Target, a DUF2513 domain-containing protein from Pseudoramibacter: MKLNNDCVRDILLCIEGLSFGQTLEIPDLLNAYPQYSEDELTYTCLKLSEANLIECQIYTYINMSVPGISRIMDLTSEGHQFINKIRDKTVWAKIKSKLPEAVINSIPALIQAINSLAMK
Starting minibinder, 68 residues: SSVQERYLALAEEFTDKNGKPINKALFFRDYERLKSGKMSYDEFMRRQLSRVDDEDYKRAVLDILREQ

Modelled complex:
Amino acid sequence: MKLNNDCVRDILLCIEGLSFGQTLEIPDLLNAYPQYSEDELTYTCLKLSEANLIECQIYTYINMSVPGISRIMDLTSEGHQFINKIRDKTVWAKIKSKLPEAVINSIPALIQAINSLAMK
Amino acid sequence: SSVQERYLALAEEFTDKNGKPINKALFFRDYERLKSGKMSYDEFMRRQLSRVDDEDYKRAVLDILREQ
């Protein structure tokens, strides 16, 4: 599945808005962003967790082919640093217009691309 | 239209207390707790208004809930 950079930003903004101890579940994100499928939201959260930008509770059962997400809990320190760079809608639009046409299919590659475009 | 559709349209017309886009996922999280009986109506409304302090917004949310 391809990474959707707008989905990444939307999820990070939602998690940033949580009070300490509050959590989200995938249905909350699906209701808020019906343009994204449940699979796309789950995939994006898994990739954000792998890159250490968010904390989630992940579950597997014996017959599952992919992990599920039971709770989306917090941004990490790295997640906070990342969202600070892309929070502003105008800044985000400029960043997207300058991203390489080579598809950025990983969160680490997206971070590197944004850091190369970073404010001076 | 559904609560989801009406709220998504409403959220586009308002900002939070800090002038930022409303966190729509928090509304739906609270709404699920309201529906399941884990959150009272008074607590639900208190949470919504703590994020968006606007009388037109309050009335619109109440109207959406009334269609239950």
């Amino acid at each position: 599945m391809k990474l959707n950079n707008d989905c990444v930003r939307d999820i990070l903004l939602c998690i940033e808005g949580l009070s300490f101890g509050q959590t989200l579940e995938i249905p909350d994100l699906l209701n808020a962003y019906p343009q994204y499928s449940e699979d796309e939201l789950t995939y994006t959260c898994l990739k954000l967790s792998e890159a250490n930008l968010i904390e989630c509770q992940i579950y597997t059962y014996i017959n599952m082919s992919v992990p599920g997400i039971s709770r989306i809990m917090d941004l990490t320190s790295e997640g906070h640093q990342f969202i600070n760079k892309i929070r502003d809608k105008t800044v985000w639009a400029k960043i997207k217009s300058k991203l390489p046409e080579a598809v950025i299919n990983s969160i680490p590659a997206l971070i590197q691309a944004i850091n190369s475009l970073a404010m001076k | 239209s559904s609560v989801q559709e009406r709220y998504l349209a409403l959220a586009e017309e308002f900002t939070d207390k800090n002038g930022k886009p409303i966190n729509k996922a928090l509304f739906f999280r609270d709404y699920e707790r309201l529906k399941s009986g884990k959150m009272s109506y008074d607590e639900f409304m208190r949470r919504q208004l703590s994020r968006v302090d606007d009388e037109d917004y309050k009335r619109a949310v109440l109207d959406i809930l009334r269609e239950q």

Which binder side chains hold this interface together, and which can change? The site on the target combines helical residues (L13, C14, G17, D28, L29, L30, N31, A32, R87) with loop residues (L18, Q22, T23, L24, E25, Y33, P34). It offers greasy patches, exposed backbone and two acids, E25 and D28.

The binder's helix 1 brings Q4, whose side chain hydrogen-bonds to the backbone of target N31, and L8, which packs against A32 and P34. N23, in a loop, hydrogen-bonds to the backbone of C14. On helix 2, K24 reaches the backbone of A32 and lies against Y33, A25 sits on C14, L24 and D28, L26 covers L18, F28 covers N31 and A32, and R29 forms a salt bridge with E25.

Every structure and effect below is computed, a plausible model prediction that no experiment has checked. Each mutant is compared with the incumbent, the best design so far, and replaces it only if predicted to be better.

## L8→V

L8, on helix 1 of the binder, packs against target A32 and P34. What happens if this leucine becomes the smaller valine?

The mutant is predicted to bind far more weakly, so the incumbent stays. The model finds no reliable placement for V8. Valine is also greasy, so the likely problem is lost size: it may fill less of the space beside A32 and P34.

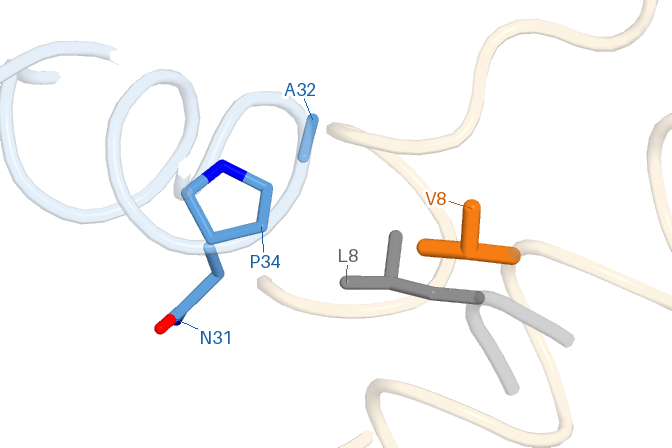
L8→V on the binder, with the old side chain gray, the new one orange, and target residues N31, A32 and P34 blue. These views use one predicted model apiece and draw its polar contacts as dashes; the description keeps to bonds found in a majority of the models.

## Q4→H

Q4 lies one helical turn before L8, and its side chain hydrogen-bonds to the backbone of target N31. Can histidine, also polar, stand in?

This substitution is expected to reduce affinity greatly, and the incumbent is kept. No dependable pose emerges for H4. Being polar is apparently not enough here; the ring's different shape may not suit the spot.

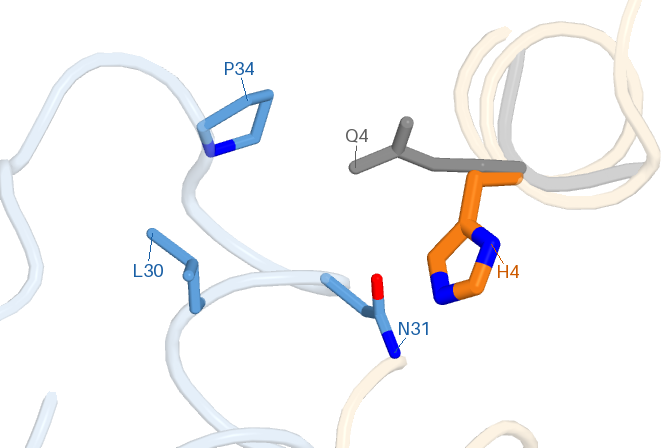
Q4→H, with the mutant laid onto the earlier design's pose, near target residues L30, N31 and P34.

## L26→Y + R29→K

Two helix 2 residues change together. L26 packs on target L18; R29 pairs with the acid E25 and touches D28, though R71, another positive charge, is nearby. Does a tyrosine with a lysine serve as well?

The pair is predicted to destabilize the complex severely, and the incumbent remains. Neither new residue settles into a trustworthy position. Lysine keeps the positive charge, so charge alone does not explain the loss, and the two effects cannot be separated.

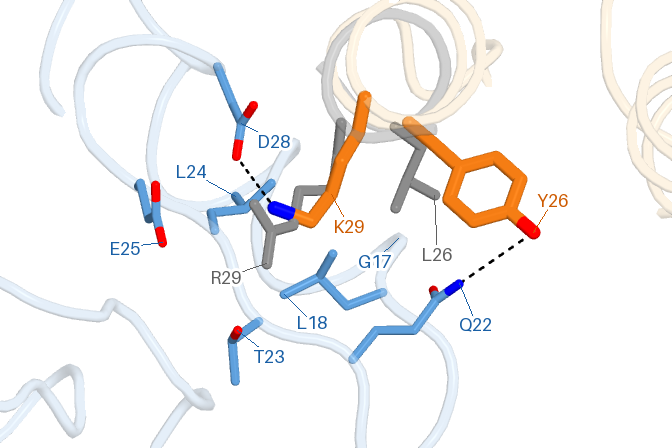
L26→Y and R29→K, shown with target residues G17, L18, Q22, T23, L24, E25 and D28.

## R47→A + L62→E

These sites lie outside the main contact surface. R47, on helix 3, only grazes target Q22, and L62, on helix 4, has no lasting contact with the target. What does trimming one and charging the other do?

Predicted affinity increases greatly, and this mutant becomes the new incumbent. Neither A47 nor E62 touches the target steadily. Elsewhere, R29 gains a hydrogen bond to Q22, while L26 loses its packing on L18. These small shifts hardly account for so large a gain, and nothing shows which substitution matters more.

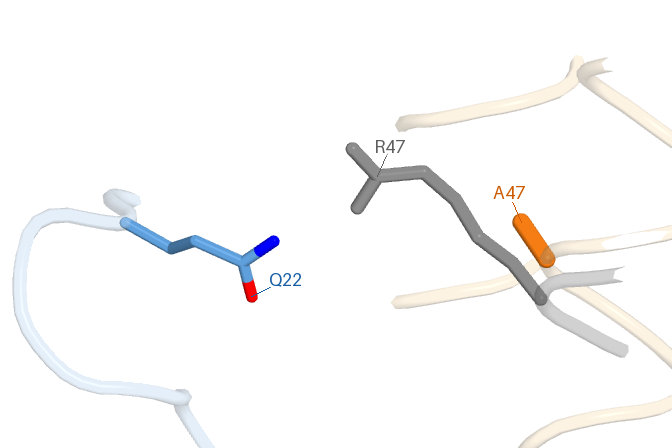
R47→A on the binder, with target residue Q22.

## Q4→R + F28→L

Q4 still holds the backbone of target N31, and F28, on helix 2, packs on N31 and A32. Can a longer, charged residue and a smaller, non-aromatic one take over?

The double mutant is predicted to bind much more weakly, and the incumbent stands. Neither R4 nor L28 is placed with confidence. Leucine is greasy but lacks the flat ring, which may matter against A32; the share due to R4 is unknown.

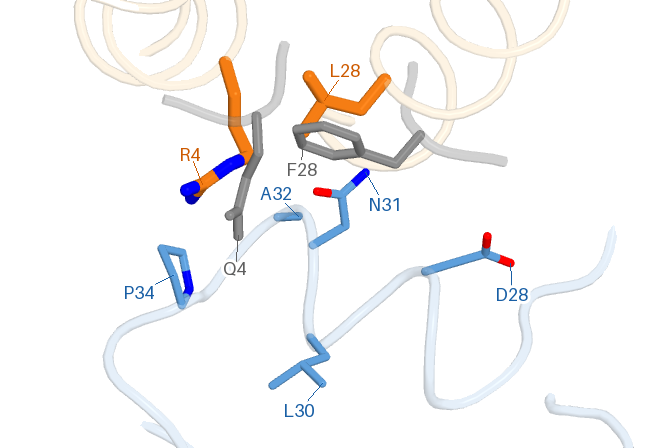
Q4→R and F28→L, beside target residues D28, L30, N31, A32 and P34.

## A25→L + L26→A

This mutant swaps two neighbors on helix 2. A25 packs on target C14, L24 and D28, while L26 now makes only light contact with G17, L18 and L24. Does it matter which position carries the larger side chain?

It seems to matter a great deal: the swap is expected to reduce affinity sharply, so the incumbent is retained. The model cannot fix a pose for either residue. Total greasy bulk is unchanged, which suggests that its location counts, perhaps because a leucine is too large at 25.

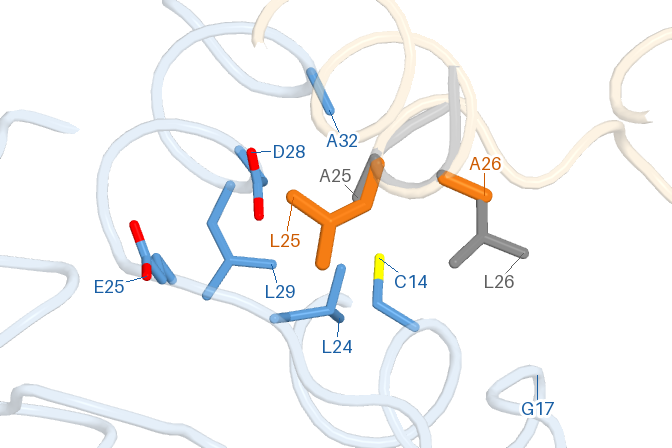
A25→L and L26→A, laid onto the earlier design's pose, near target residues C14, G17, L24, E25, D28, L29 and A32.

## K24→I

K24 opens helix 2. Its side chain hydrogen-bonds to the backbone of target A32 and packs on A32 and Y33. Would a purely greasy isoleucine do?

The substitution is predicted to destabilize the complex strongly, leaving the incumbent in place. I24 has no well-defined position. An isoleucine side chain cannot form hydrogen bonds, so the link to A32 is probably missed.

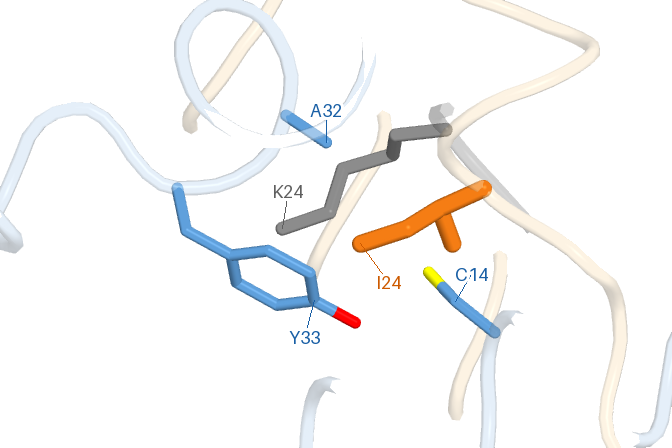
K24→I, with target residues C14, A32 and Y33.

## K20→R

K20 sits in the loop before helix 2 and makes no lasting contact with the target. What if it becomes arginine, keeping its positive charge?

The mutant is predicted to bind more tightly, and it becomes the incumbent. R20 now packs on target R87, despite the two like charges lying close together. The added contact may help, but the repulsion should count against it, so the contacts explain the gain only in part.

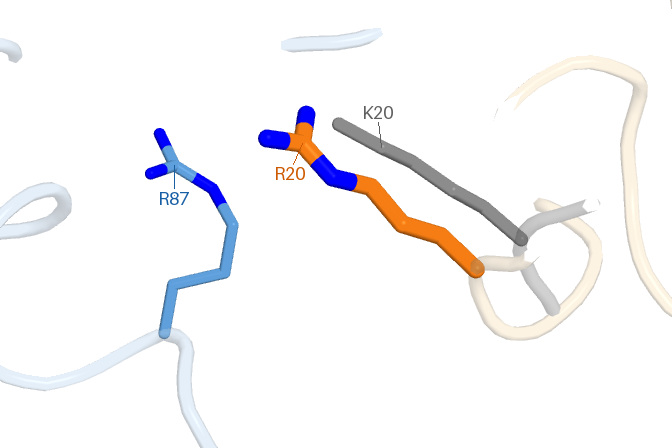
K20→R on the binder, with target residue R87.

## F28→H

F28 packs on target N31 and A32. Histidine keeps a ring, but a smaller and more polar one. Is a ring of any kind enough?

Apparently not, since predicted affinity decreases by a wide margin and the incumbent holds. H28 gets no convincing placement. The likely reason is that histidine offers less greasy surface than phenylalanine.

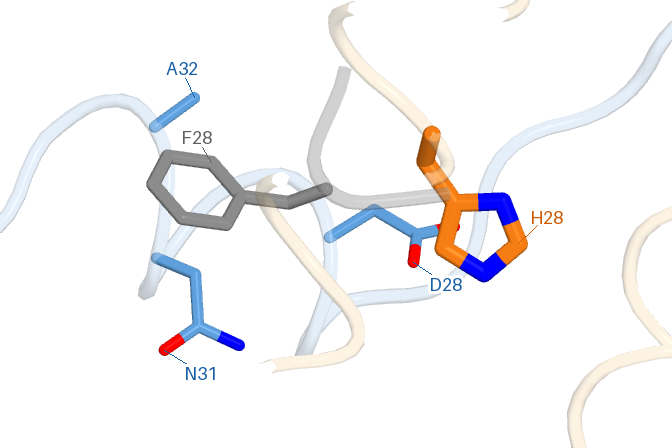
F28→H, near target residues D28, N31 and A32.

## Q4→L + F28→W

Here the hydrogen-bonding Q4 turns greasy, and F28, which covers N31 and A32, gains a larger aromatic ring. Does more greasy surface compensate for lost polarity?

The pair is expected to reduce affinity severely, and the incumbent is unchanged. Neither residue finds a credible pose. Leucine cannot replace the hydrogen bond of Q4 to N31, and tryptophan may be too big, but the pair does not reveal which fault dominates.

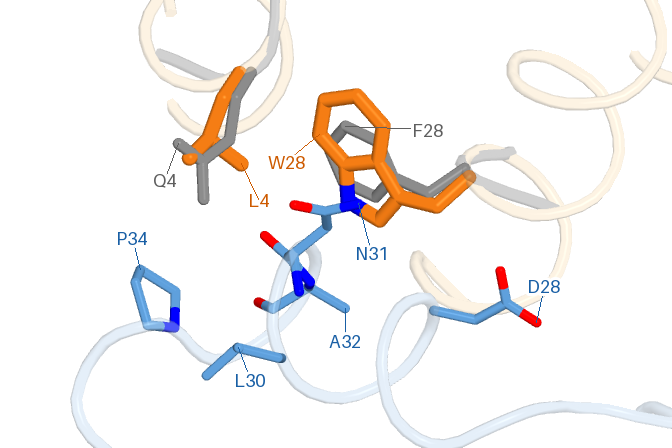
Q4→L and F28→W, laid onto the earlier design's pose, with target residues D28, L30, N31, A32 and P34.

## E67→D

E67 is near the end of helix 4, without steady contact with the target. Does shortening this acid by one carbon matter?

Predicted affinity is essentially unchanged, so the incumbent carries on. D67 has no lasting target contact either. Q4 gains packing on N31 while R29 loses a hydrogen bond to the backbone of T23. An even result fits a conservative change away from the target.

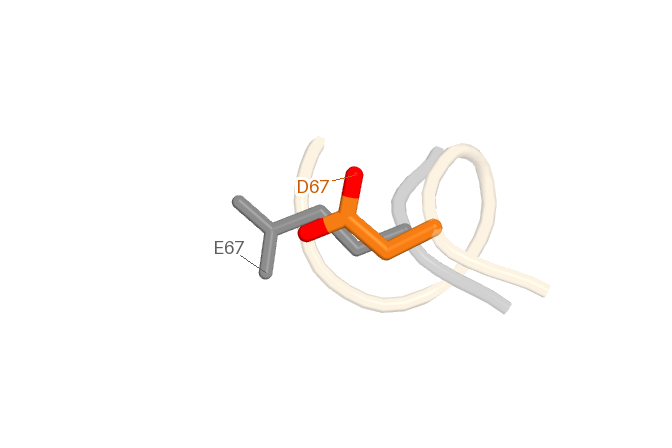
E67→D on the binder, with no target residue close enough to be drawn.

## N23→L + K24→Y

N23 hydrogen-bonds to the backbone of target C14, and K24 to that of A32. Both now become bulkier or greasier. Can leucine and tyrosine hold this corner?

The double mutant is predicted to bind far more weakly, and the incumbent survives. The model commits to no position for L23 or Y24. Leucine's side chain cannot hydrogen-bond to C14, a probable part of the loss; the contribution of Y24 stays open.

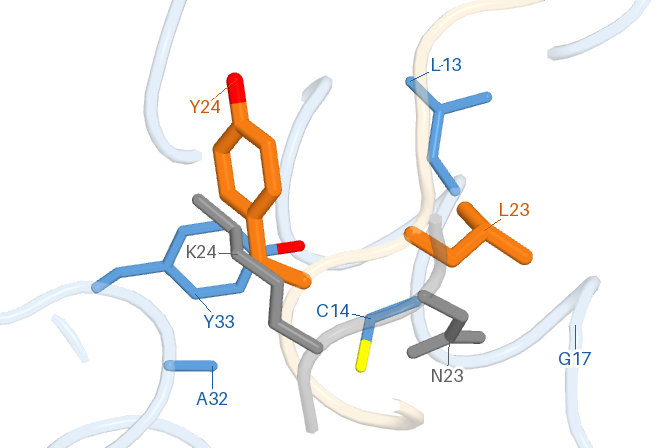
N23→L and K24→Y, with target residues L13, C14, G17, A32 and Y33.

## Q4→Y + F28→I

Q4 and its bond to the N31 backbone give way to a large aromatic residue, while F28, packed on N31 and A32, gives way to a branched, non-aromatic one. Can the ring move from one position to the other?

This exchange is predicted to destabilize the complex heavily, and the incumbent stays. Y4 and I28 both lack a firm placement. An aromatic ring at 4 evidently does not make up for losing the one at 28, though the two effects remain mixed.

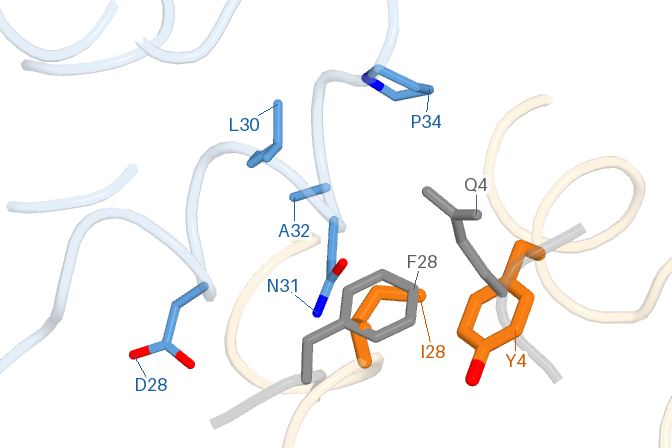
Q4→Y and F28→I, beside target residues D28, L30, N31, A32 and P34.

## Q4→N + K24→E

Asparagine is a shorter relative of Q4, and glutamate reverses the charge of K24. The old residues bond to the backbone of N31 and A32. Do polar replacements preserve these links?

Predicted affinity falls steeply, and the incumbent is kept. Neither replacement is modelled in a settled pose. N4 may be too short and E24 has the opposite charge, but the test cannot weigh one against the other.

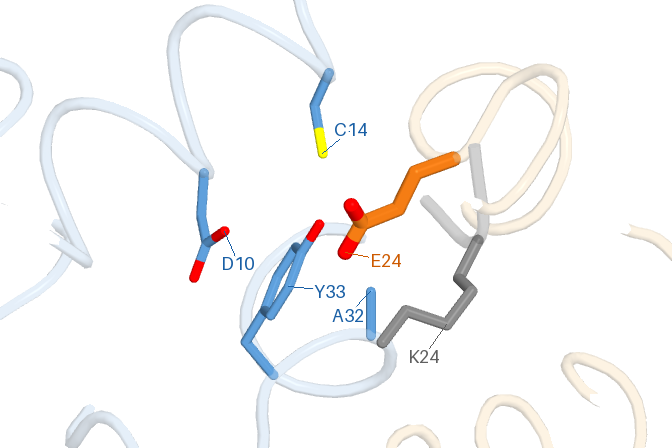
K24→E, laid onto the earlier design's pose, near target residues D10, C14, A32 and Y33.

## N23→Y

N23 again, now alone: its side chain bonds to the backbone of target C14. Tyrosine is polar at its tip but much larger. Is there room?

The mutant is expected to bind much more weakly, so the incumbent remains. No clear pose appears for Y23. Since tyrosine can still form hydrogen bonds, its size is the likelier obstacle.

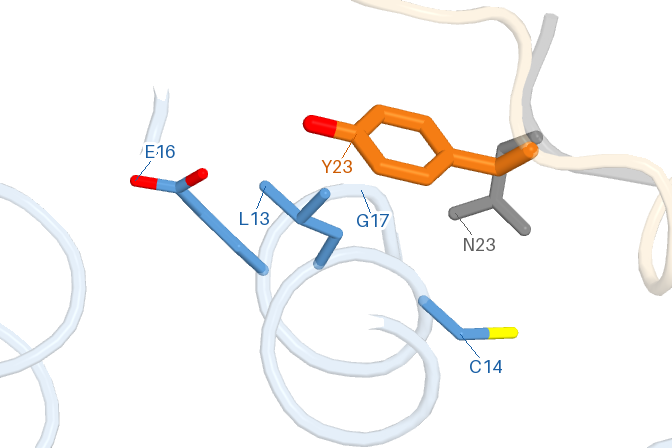
N23→Y, with target residues L13, C14, E16 and G17.

## E32→R

E32, toward the end of helix 2, makes no lasting contact, though the target's acids E25 and D28 lie in this region. What does reversing its charge do?

The substitution is predicted to stabilize the complex, and the mutant becomes the incumbent. R32 forms salt bridges with E25 and D28 and packs on E25. Q4 also gains packing on N31, and N23 a hydrogen bond to the L13 backbone, while A25 and R29 lose their packing on D28. Opposite charges meeting is the likely reason.

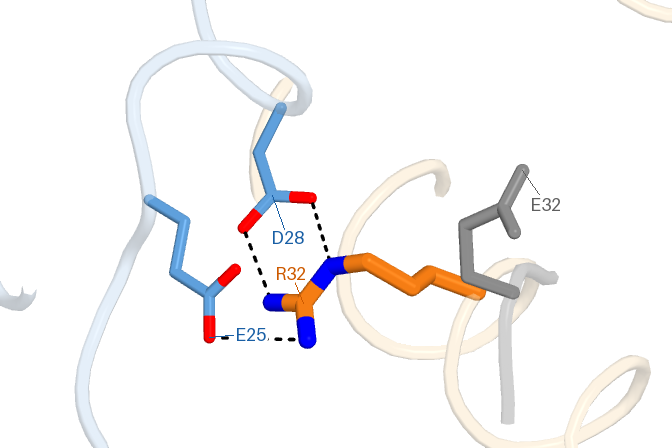
E32→R on the binder, with target residues E25 and D28.

## K24→R

K24 still bonds to the backbone of target A32 and packs on A32 and Y33. Does arginine, equally positive, do the same job?

It appears to: predicted affinity stays about level, and the incumbent is not replaced. R24 reproduces the same hydrogen bond and the same packing, which fits the even result.

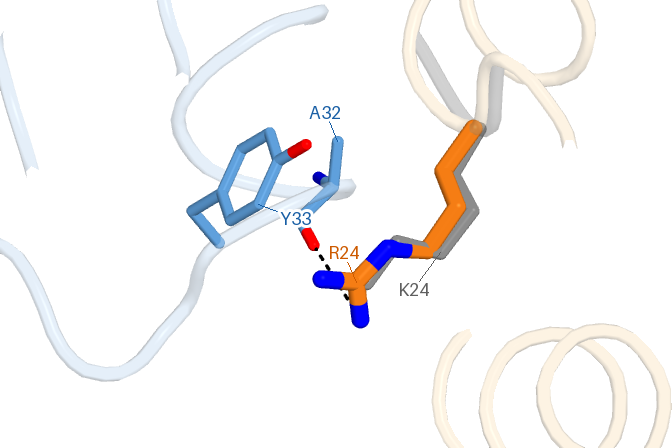
K24→R, with target residues A32 and Y33.

## N23→V

N23 now bonds to the backbone of both L13 and C14 and packs on C14. Valine is compact but greasy. Is a small size sufficient?

Predicted affinity decreases clearly, and the incumbent holds its place. V23 packs on G17 instead. A25 and R29 regain packing on D28 and L26 touches Q22, but K24 loses both its hydrogen bond to A32 and its packing there. Valine's side chain cannot hydrogen-bond, which probably costs the mutant most.

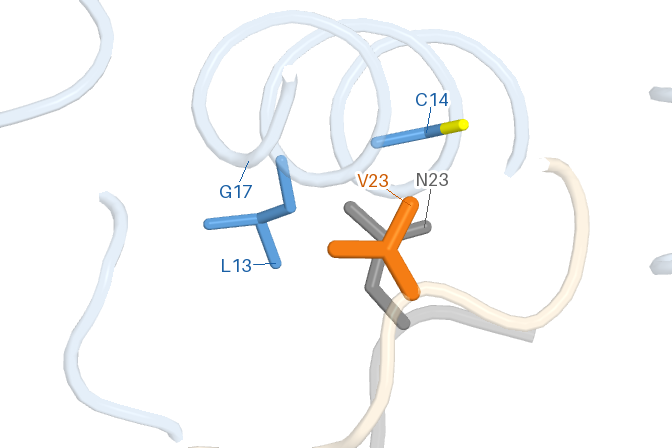
N23→V, with target residues L13, C14 and G17.

## R32→M

R32 holds target E25 and D28 by salt bridges. Methionine is long and flexible but uncharged. Is reach alone enough?

The mutant is predicted to bind more weakly, and the incumbent stays. M32 merely brushes D28 and N31. R20 and R29 gain some packing, but Q4 loses its packing on N31, and N23 and K24 each lose a backbone hydrogen bond. The missing charge is the simplest explanation.

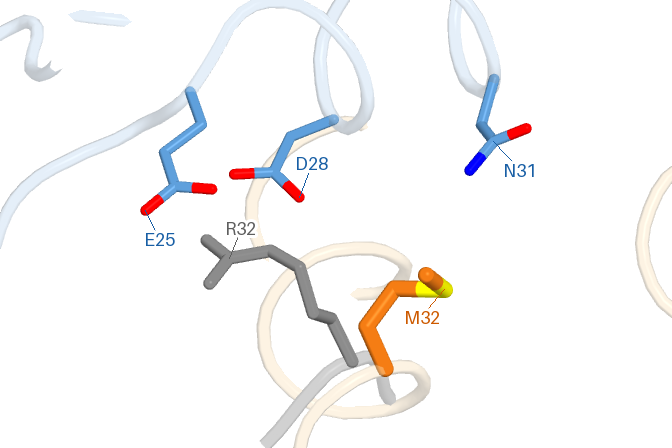
R32→M, with target residues E25, D28 and N31.

## The final design

The overall best is the mutant that introduced E32→R. It carries R47→A, L62→E, K20→R and E32→R, and is predicted to bind far more tightly than the starting design.

Final binder: SSVQERYLALAEEFTDKNGRPINKALFFRDYRRLKSGKMSYDEFMRAQLSRVDDEDYKRAVEDILREQ

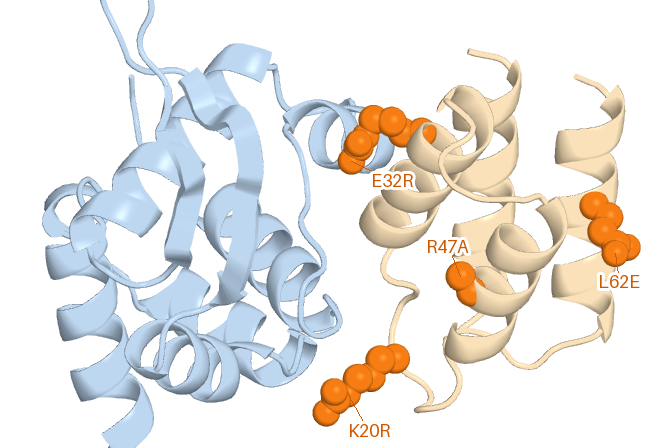
The whole final complex, with the target pale blue, the binder pale orange, and the side chains that differ from the start shown as orange spheres.

## What this target wants from a binder

The predictions favor a polar residue at 23, compact enough to fit and able to hydrogen-bond to the L13 and C14 backbone: valine, tyrosine and, in a pair, leucine all do worse than asparagine. At 24 they favor a long, positive side chain that reaches the A32 backbone and rests on Y33; lysine and arginine look equivalent, while isoleucine fails.

Greasy contact matters at 8, where leucine beats valine, and at 28, where phenylalanine beats histidine. Leucine, isoleucine and tryptophan also fare badly at 28, but only alongside changes at 4. Glutamine is the safest choice at 4: histidine fails alone, and the other replacements fail in pairs.

Facing E25 and D28, position 32 favors arginine over both glutamate and methionine. Arginine is also preferred to lysine at 20, for less obvious reasons. Keeping A25, L26 and R29 is prudent, although those positions were changed only in pairs.

Away from the contacts, alanine at 47 and glutamate at 62 help as a pair, and 67 tolerates aspartate. Above all, the predictions advise against giving up the backbone hydrogen bonds at 4, 23 and 24 for greasy bulk, and against placing a negative charge opposite the target's acids.